Scientist: The target's only tryptophan sits in a strand, near a loop rich in acidic residues. The protein is a DUF4377 domain-containing protein from Flavobacteriales, and our starting design is a 66-residue helical minibinder.

Target: MKRPLHVLVLVFSLSLFFSCDDVFDCLIFSKEPELPNKAFKLGSLNSYYYDEFDAEIKNEPRDNDYGYEFDIEGTLPIGIEAYSDFRTFYLEGIPEEAGEFTFTVYVYVDPPLNYNPDTDSYEEDMCLTWTSKAYTLFINP

Starting binder: SEEDKRQNALLRDAFIEAYNSSDDPAKKELLLQLYKQYHELEAAHPGSPEVRQMRAALIRLFEENQ

Predicted starting complex, target first:
């Protein structure tokens, strides 16, 4: 009785390991868009503001081969707008409002084709093509 | 637009599946040339009705050839 049960448990355990391989590869080896931990510079009311960051692709040295599109949700002070240029997200303007402003940046990436000449095939190596991160901007009176 | 980005992702996935599943080198080359021609059109006329029509037709074509 115990020996047949141990065999069944072992078979189920092996099945779980096979099912988890794709998830494991995605968590550790996949290329994914990444937004940095960024502390935006402190701004001042009625003074020109500019600050920026670049999106990156985790596990990918060729970040410049991707397409990037940014979106934003939340609040910015009157006079500050969000812009993007290629893989750069930036805030620019002259703030007319002081305080603390929290917003979320979304980035969506368009991966290049990944050709494998050994198999004459294209490979998928991105599990996620978007991510988001929350940020805070402070404007002094 | 966000819908255009979603449809481009569908096109890319459909192309990859059609290409990888084909054993015919001439068919593979045709599929690749169509995919490249779409992106040339999209670069020249981003967001145009012609681009959206071609994308929808190619998604269907690639899905039928998987």
């Amino acid at each position: 009785m115990k020996r047949p049960l141990h065999v069944l448990v072992l078979v189920f355990s092996l099945s779980l390991f096979f099912s988890c391989d794709d998830v494991f590869d995605c968590l550790i080896f996949s290329k994914e868009p990444e937004l940095p931990n960024k502390a935006f510079k402190l701004g001042s009311l009625n003074s020109y503001y500019y600050d920026e960051f670049d999106a990156e692709i985790k596990n990918e040295p060729r970040d410049n081969d991707y397409g990037y599109e940014f979106d934003i949700e939340g609040t910015l002070p009157i006079g500050i707008e969000a812009y993007s240029d290629f893989r750069t997200f930036y805030l620019e303007g002259i703030p007319e409002e002081a305080g603390e402003f929290t917003f979320t940046v979304y980035v969506y990436v368009d991966p290049p084709l990944n050709y494998n000449p050994d198999t004459d095939s294209y490979e998928e190596d991105m599990c996620l093509t978007w991510t988001s991160k929350a940020y805070t901007l402070f404007i002094n009176p | 637009s966000e819908e255009d980005k979603r449809q481009n992702a569908l096109l890319r996935d459909a192309f990859i599946e059609a290409y990888n599943s084909s054993d015919d080198p001439a068919k593979k080359e045709l599929l690749l040339q169509l995919y490249k021609q779409y992106h040339e059109l999209e670069a020249a006329h981003p967001g145009s009705p012609e681009v959206r029509q071609m994308r929808a037709a190619l998604i269907r074509l690639f899905e039928e050839n998987q």

Colleague: The structures are models, and every effect on binding is computed from them rather than measured. The starting design is our incumbent, and it has no reliable placement on the target.

Scientist: The first candidate carries E2Q, F15G and N20F in the binder's first helix, and L32F in its second. Does that make it a weaker binder?

Colleague: Yes, weaker by prediction. Neither design docks convincingly, so there are no contacts to explain the difference.

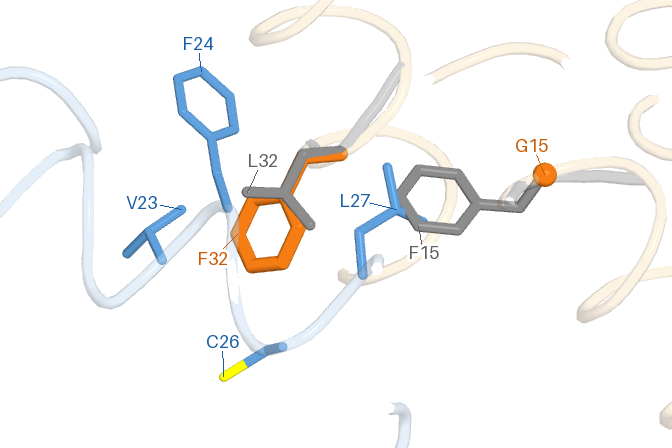
L32F and F15G near target V23, F24, C26 and L27, with the old binder overlaid on the new pose (old side chains gray, new orange, target blue). Dashes in these pictures mark polar contacts in a single prediction; the text counts only contacts that most of the models share.

Scientist: Compare the E2L, D13T, K28L and L32F candidate with the incumbent. Which binds more tightly?

Colleague: The incumbent is predicted to. Trading these charges for neutral side chains still leaves the binder without a definite position.

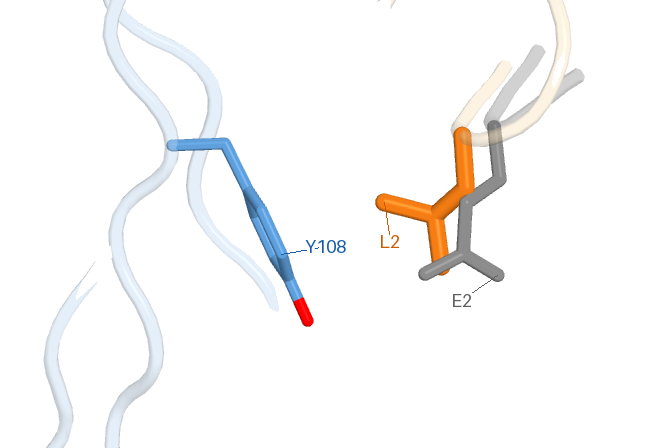
E2L beside target Y108.

Scientist: Is the binder worse after F15H, I16H, Y19F and N20D, all in the first helix?

Colleague: Yes, it is expected to bind worse. Its placement stays uncertain, so the cause is unclear.

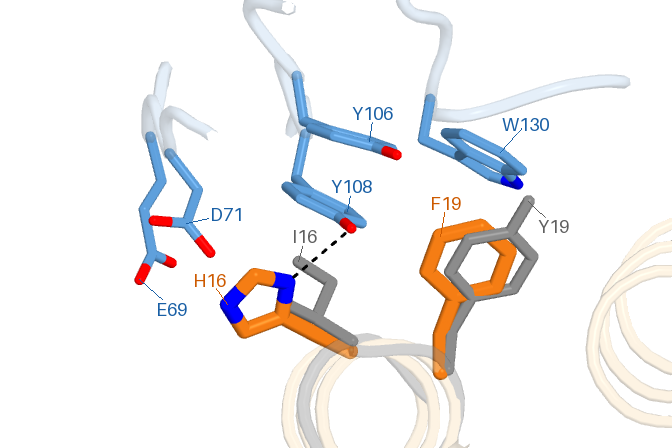
Y19F and I16H near target E69, Y106, Y108 and W130, with the old binder overlaid on the new pose.

Scientist: K5Q and K28S remove a lysine from each of the first two helices. Would you keep this candidate or drop it?

Colleague: Drop it; predicted binding suffers. Again, no trustworthy interface emerges.

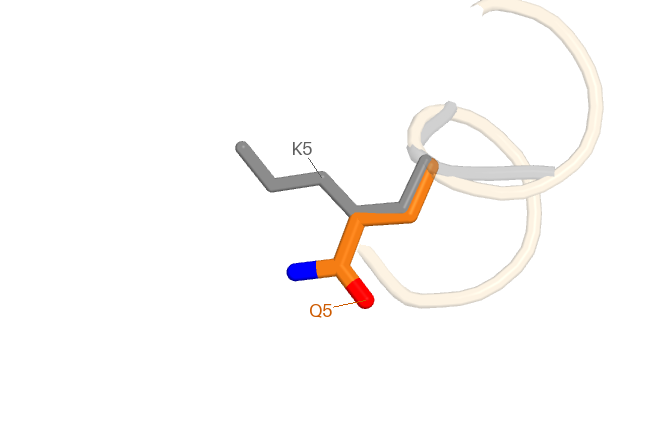
K5Q, with the old binder overlaid on the new pose and no target residue close enough to draw.

Scientist: I wonder whether K5N alone, replacing a lysine with no established contacts, weakens binding.

Colleague: It is predicted to be far stronger, in fact, and becomes the incumbent. The binder now settles into a defined pose. N5 rests against target Y108 and hydrogen bonds to target T129 and the backbone of V109. A short amide can both donate and accept hydrogen bonds, and probably fits this strand better than a long, charged lysine.

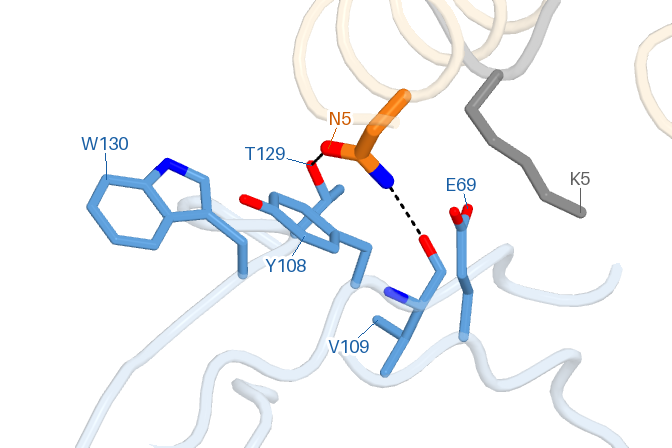
K5N among target Y108, V109, T129 and W130.

Scientist: Take N5H, A9Q, R12I and Y35I. Besides N5's bonds, A9 grazes target T129 and Y35 lies against target L113. R12 sits on target P111, hydrogen bonds to the P112 backbone and forms a salt bridge with E124. Which binds more tightly, candidate or incumbent?

Colleague: The incumbent, by a wide predicted margin. The candidate has no dependable pose. Losing two polar anchors could explain that, though no single substitution can be blamed.

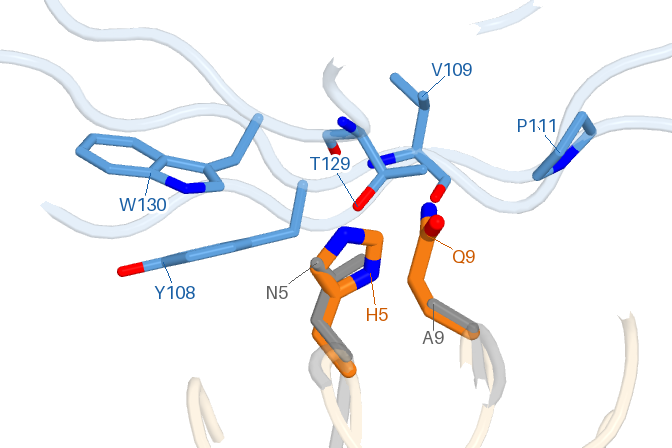
N5H and A9Q overlaid on the earlier pose, near target Y108, V109, P111 and T129.

Scientist: Is the binder worse after just N5I, at the residue bonded to target V109 and T129?

Colleague: Yes, the model has it binding worse. Isoleucine touches target E69 and Y108, but its side chain cannot hydrogen bond. That suggests filling the space is only part of asparagine's job.

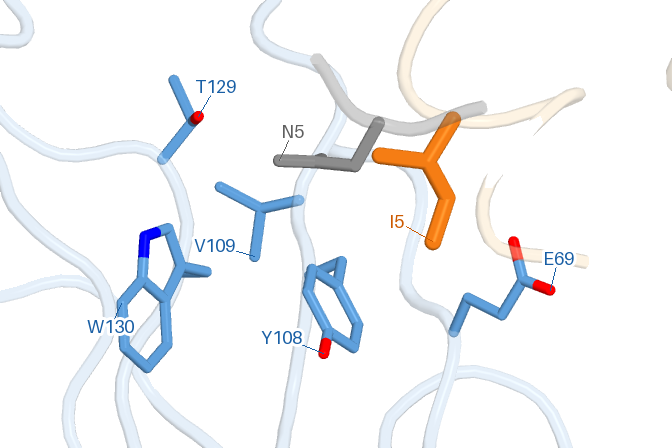
N5I among target E69, Y108, V109 and T129.

Scientist: Next come E2T and Y19M. E2 leans on target Y108, while Y19 lies along target D120, S121 and Y122, hydrogen bonding to D120. Keep or drop?

Colleague: Drop it; computed binding suffers badly, and the pose becomes uncertain. Methionine lacks tyrosine's ring and hydroxyl, which may matter along that loop, although E2T could contribute too.

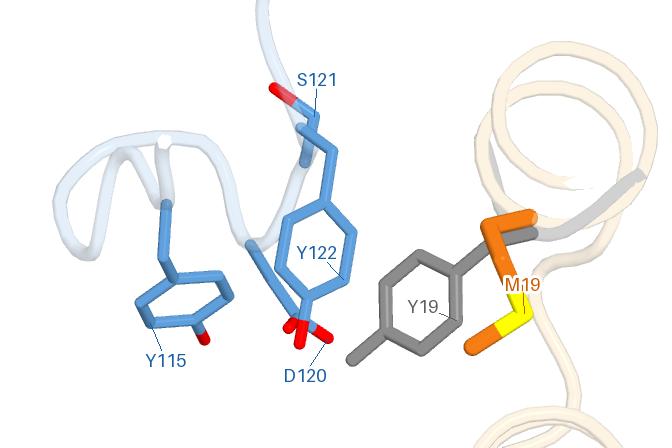
Y19M overlaid on the earlier pose, near target D120, S121 and Y122.

Scientist: What about S1Y, E2Q, N5R and R12K? The backbone of S1 hydrogen bonds to target E69, E2 and N5 flank target Y108, and R12 holds target P111, P112 and E124. Is this a weaker binder?

Colleague: Yes, much weaker in the prediction. Y1 has no lasting contact, and Q2 only brushes target D71. R5 forms a salt bridge with target E69 but gives up asparagine's hydrogen bonds. K12 pairs with target D110 and E124, while the binder's I16 gains packing on target L113 and E124. The new salt bridges apparently cannot make up for what is lost.

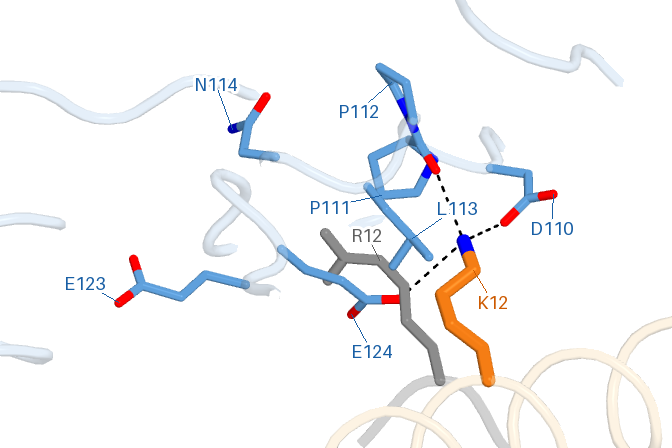
R12K among target D110, P111, L113 and E124.

Scientist: K28, in the second helix, makes a salt bridge and a backbone hydrogen bond with target D120. Compare K28Q with the incumbent: which holds tighter?

Colleague: The incumbent is expected to, by far. Q28 keeps no regular contact, and the binder adopts a different pose. With only one substitution, this suggests that a positive charge facing target D120 helps fix the whole orientation.

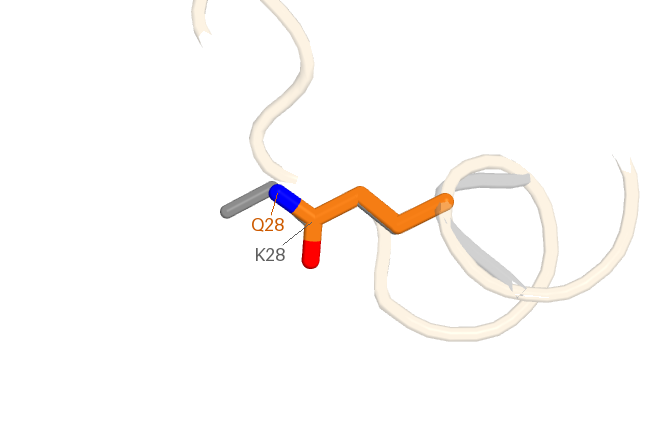
K28Q, with the old binder overlaid on the new pose and no target residue close enough to draw.

Scientist: E2D shortens the side chain resting on target Y108. Is the binder worse for it?

Colleague: Yes, predicted binding is worse. D2 still touches that tyrosine and even hydrogen bonds to it, but the binder's N5 loses its bonds to target V109 and T129. The new bond seems to come at the expense of more useful ones nearby.

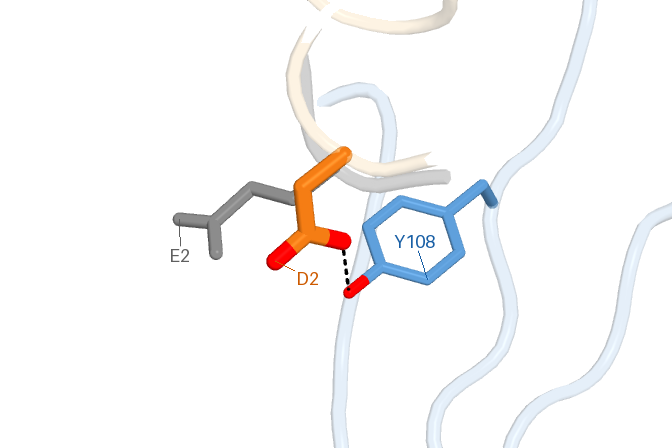
E2D beside target Y108.

Scientist: Consider E2P, Y19L, L32Q and E42L. E2 meets target Y108, and Y19 covers target D120 to Y122. L32 skims target L113 and Y122, and E42 sits near the like charge of target D110. Keep or drop?

Colleague: Drop it; modelled binding falls sharply, with no credible pose. Removing Y19's ring is one plausible cause, and any benefit from relieving the repulsion at position 42 is hidden.

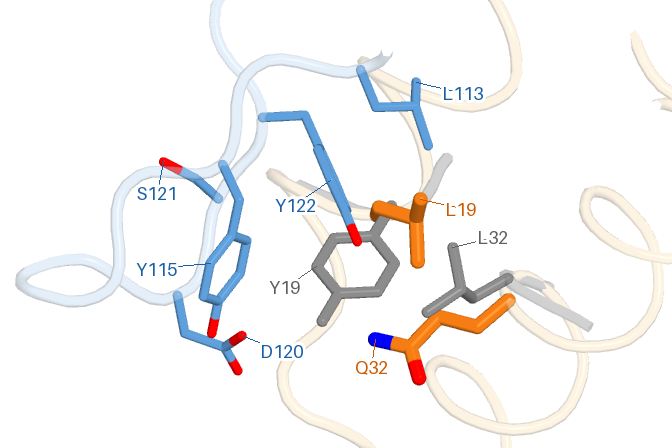
Y19L and L32Q overlaid on the earlier pose, near target L113, D120 and Y122.

Scientist: Can you tell me whether E2M with F15Y weakens the binder? E2 contacts target Y108, and F15 nestles against target L113 and Y122.

Colleague: Yes, greatly, according to the prediction, and the docking turns unreliable. An added hydroxyl may sit poorly in that hydrophobic contact, but its effect cannot be separated from the methionine's.

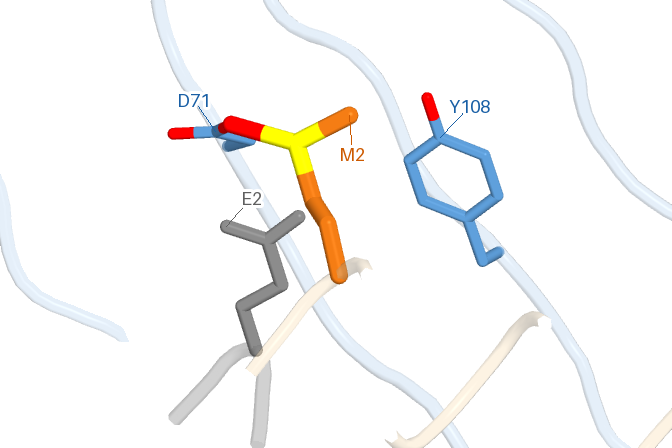
E2M near target D71 and Y108.

Scientist: Now R12F, I16H, N20K and K28N. R12 and K28 pair with target E124 and D120. I16 presses on target Y122, and N20 touches target S121 and bonds to the Y122 backbone. Does this candidate or the incumbent bind more tightly?

Colleague: The incumbent, by a large computed margin. The candidate cannot be placed with confidence. All four residues grip the same target loop, so several losses probably add up.

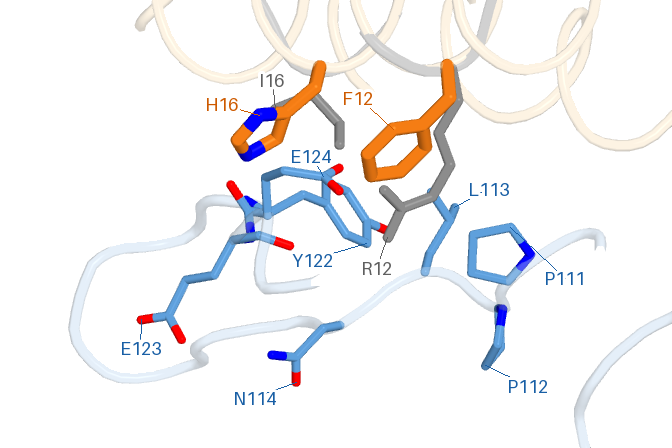
R12F and I16H overlaid on the earlier pose, near target P111, P112, Y122 and E124.

Scientist: N5K, R12Y, N20I and Y35D replace the residues that meet target V109, E124, Y122 and L113 respectively. Is the binder worse afterward?

Colleague: Yes, it is predicted to be far worse, without a settled pose. Restoring the starting lysine might be enough to explain this, but the other three substitutions also remove hydrogen bonding or hydrophobic groups.

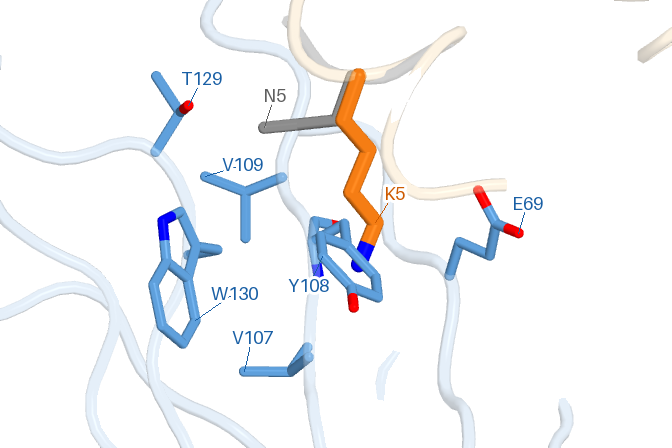
N5K overlaid on the earlier pose, near target Y108, V109 and T129.

Scientist: Would you keep R12K with F15H? R12 reaches target P111, P112 and E124, and F15 sits on target L113 and Y122.

Colleague: Drop it; expected binding suffers heavily, and no clear pose remains. Lysine keeps the charge but offers fewer ways to hydrogen bond than arginine, and histidine is more polar than phenylalanine. Either could be responsible.

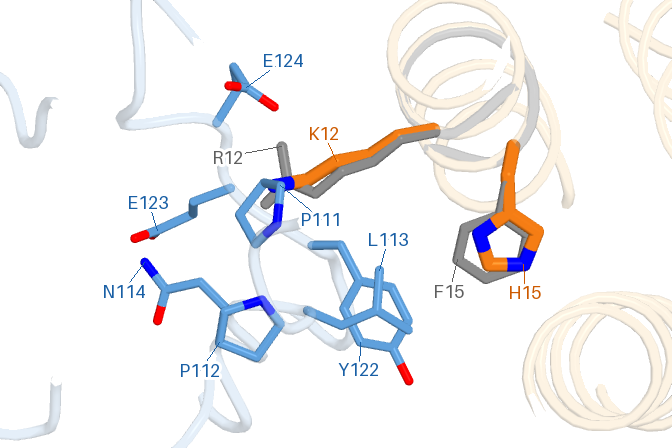
R12K and F15H overlaid on the earlier pose, near target P112, L113, Y122 and E124.

Scientist: E2 rests on target Y108, and H39, in the second helix, hydrogen bonds to target D110. Do E2L and H39Q make a weaker binder?

Colleague: No, a stronger one by prediction, and it becomes the incumbent. L2 lies against both Y108 and the target's tryptophan, W130, while Q39 makes no persistent contact. A nonpolar side chain plausibly suits those rings better than an acid, though the substitutions come as a pair. The earlier candidate with E2L lacked N5 and K28, which may explain its different result.

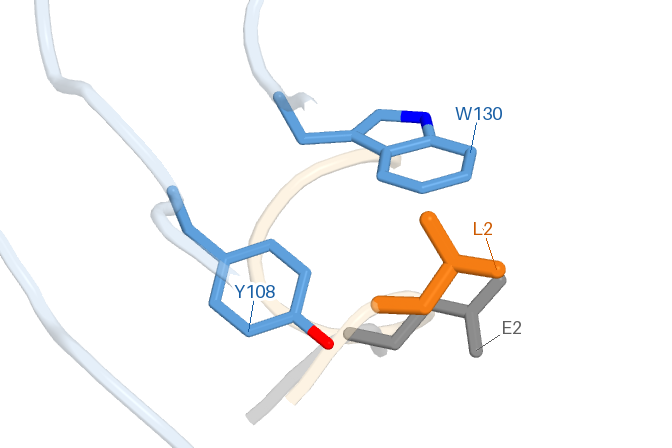
E2L beside target Y108 and W130.

Scientist: Compare D13R plus K28R with that incumbent. D13 lies near target E124, another acid, and K28 pairs with target D120. Which binds more tightly?

Colleague: Neither; the predictions look about equivalent, so the incumbent stays. R13 finds no stable partner. R28 preserves the salt bridge and backbone bond, but the binder's Y19 loses its hold on target D120 and S121. That loss may offset the relief from repulsion.

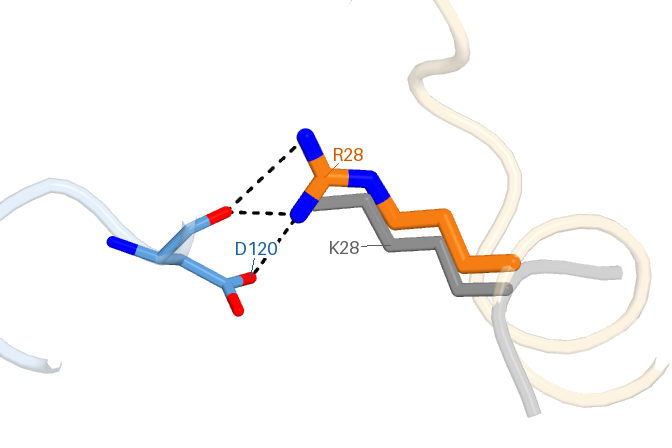
K28R beside target D120.

Scientist: Is the binder worse after D13R, E40Q, E42K and V51A? D13 and E42 face the like charges of target E124 and D110. E40, and V51 in the third helix, make no consistent contact.

Colleague: No, it is predicted to bind better, so all four carry forward. R13 just brushes target E124, and K42 forms a salt bridge with target D110. Q40 and A51 remain uninvolved. Removing two repulsions and adding an attraction is the likely explanation, though no substitution can take sole credit.

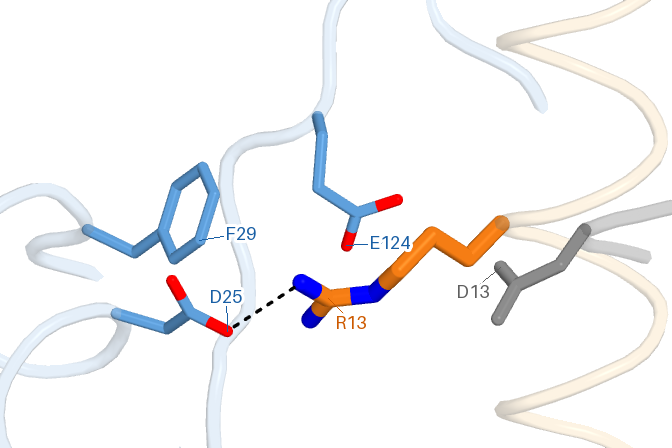
D13R near target D25, F29 and E124.

Scientist: Which design comes out best overall?

Colleague: That one, with E2L, K5N, D13R, H39Q, E40Q, E42K and V51A. It has a confidently modelled interface and far better predicted binding than the start.

Final binder: SLEDNRQNALLRRAFIEAYNSSDDPAKKELLLQLYKQYQQLKAAHPGSPEARQMRAALIRLFEENQ

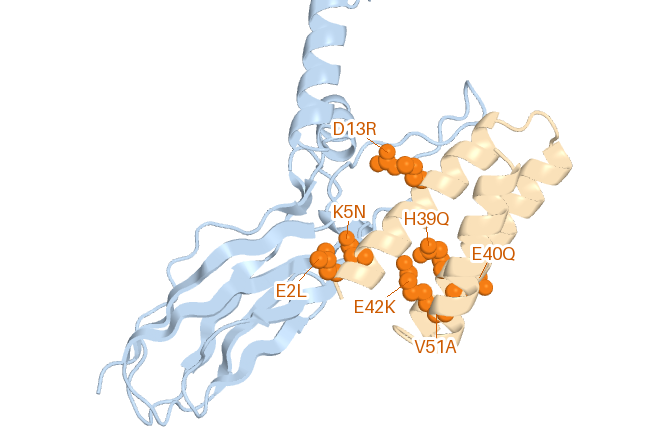
The final complex, with the target pale blue, the binder pale orange and side chains that differ from the start as orange spheres.

Scientist: So what does this target want from a binder?

Colleague: At its strands, the predictions favor asparagine at binder position 5, bonding to target V109 and T129, and leucine at position 2, against target Y108 and W130. Along its loop, they favor keeping hydrophobic or aromatic residues at binder positions 15, 16, 19 and 35, covering target L113 and Y122, with N20 bonding to the loop's backbone. The target's acids call for positive partners: binder R12 for E124, K28 for D120 and K42 for D110.

The evidence is clearest for N5 and K28, which are each changed alone; support for most other positions comes from grouped substitutions. The predictions argue against placing acids opposite the target's acids, neutralizing position 28, or gaining a new contact at the cost of N5's hydrogen bonds.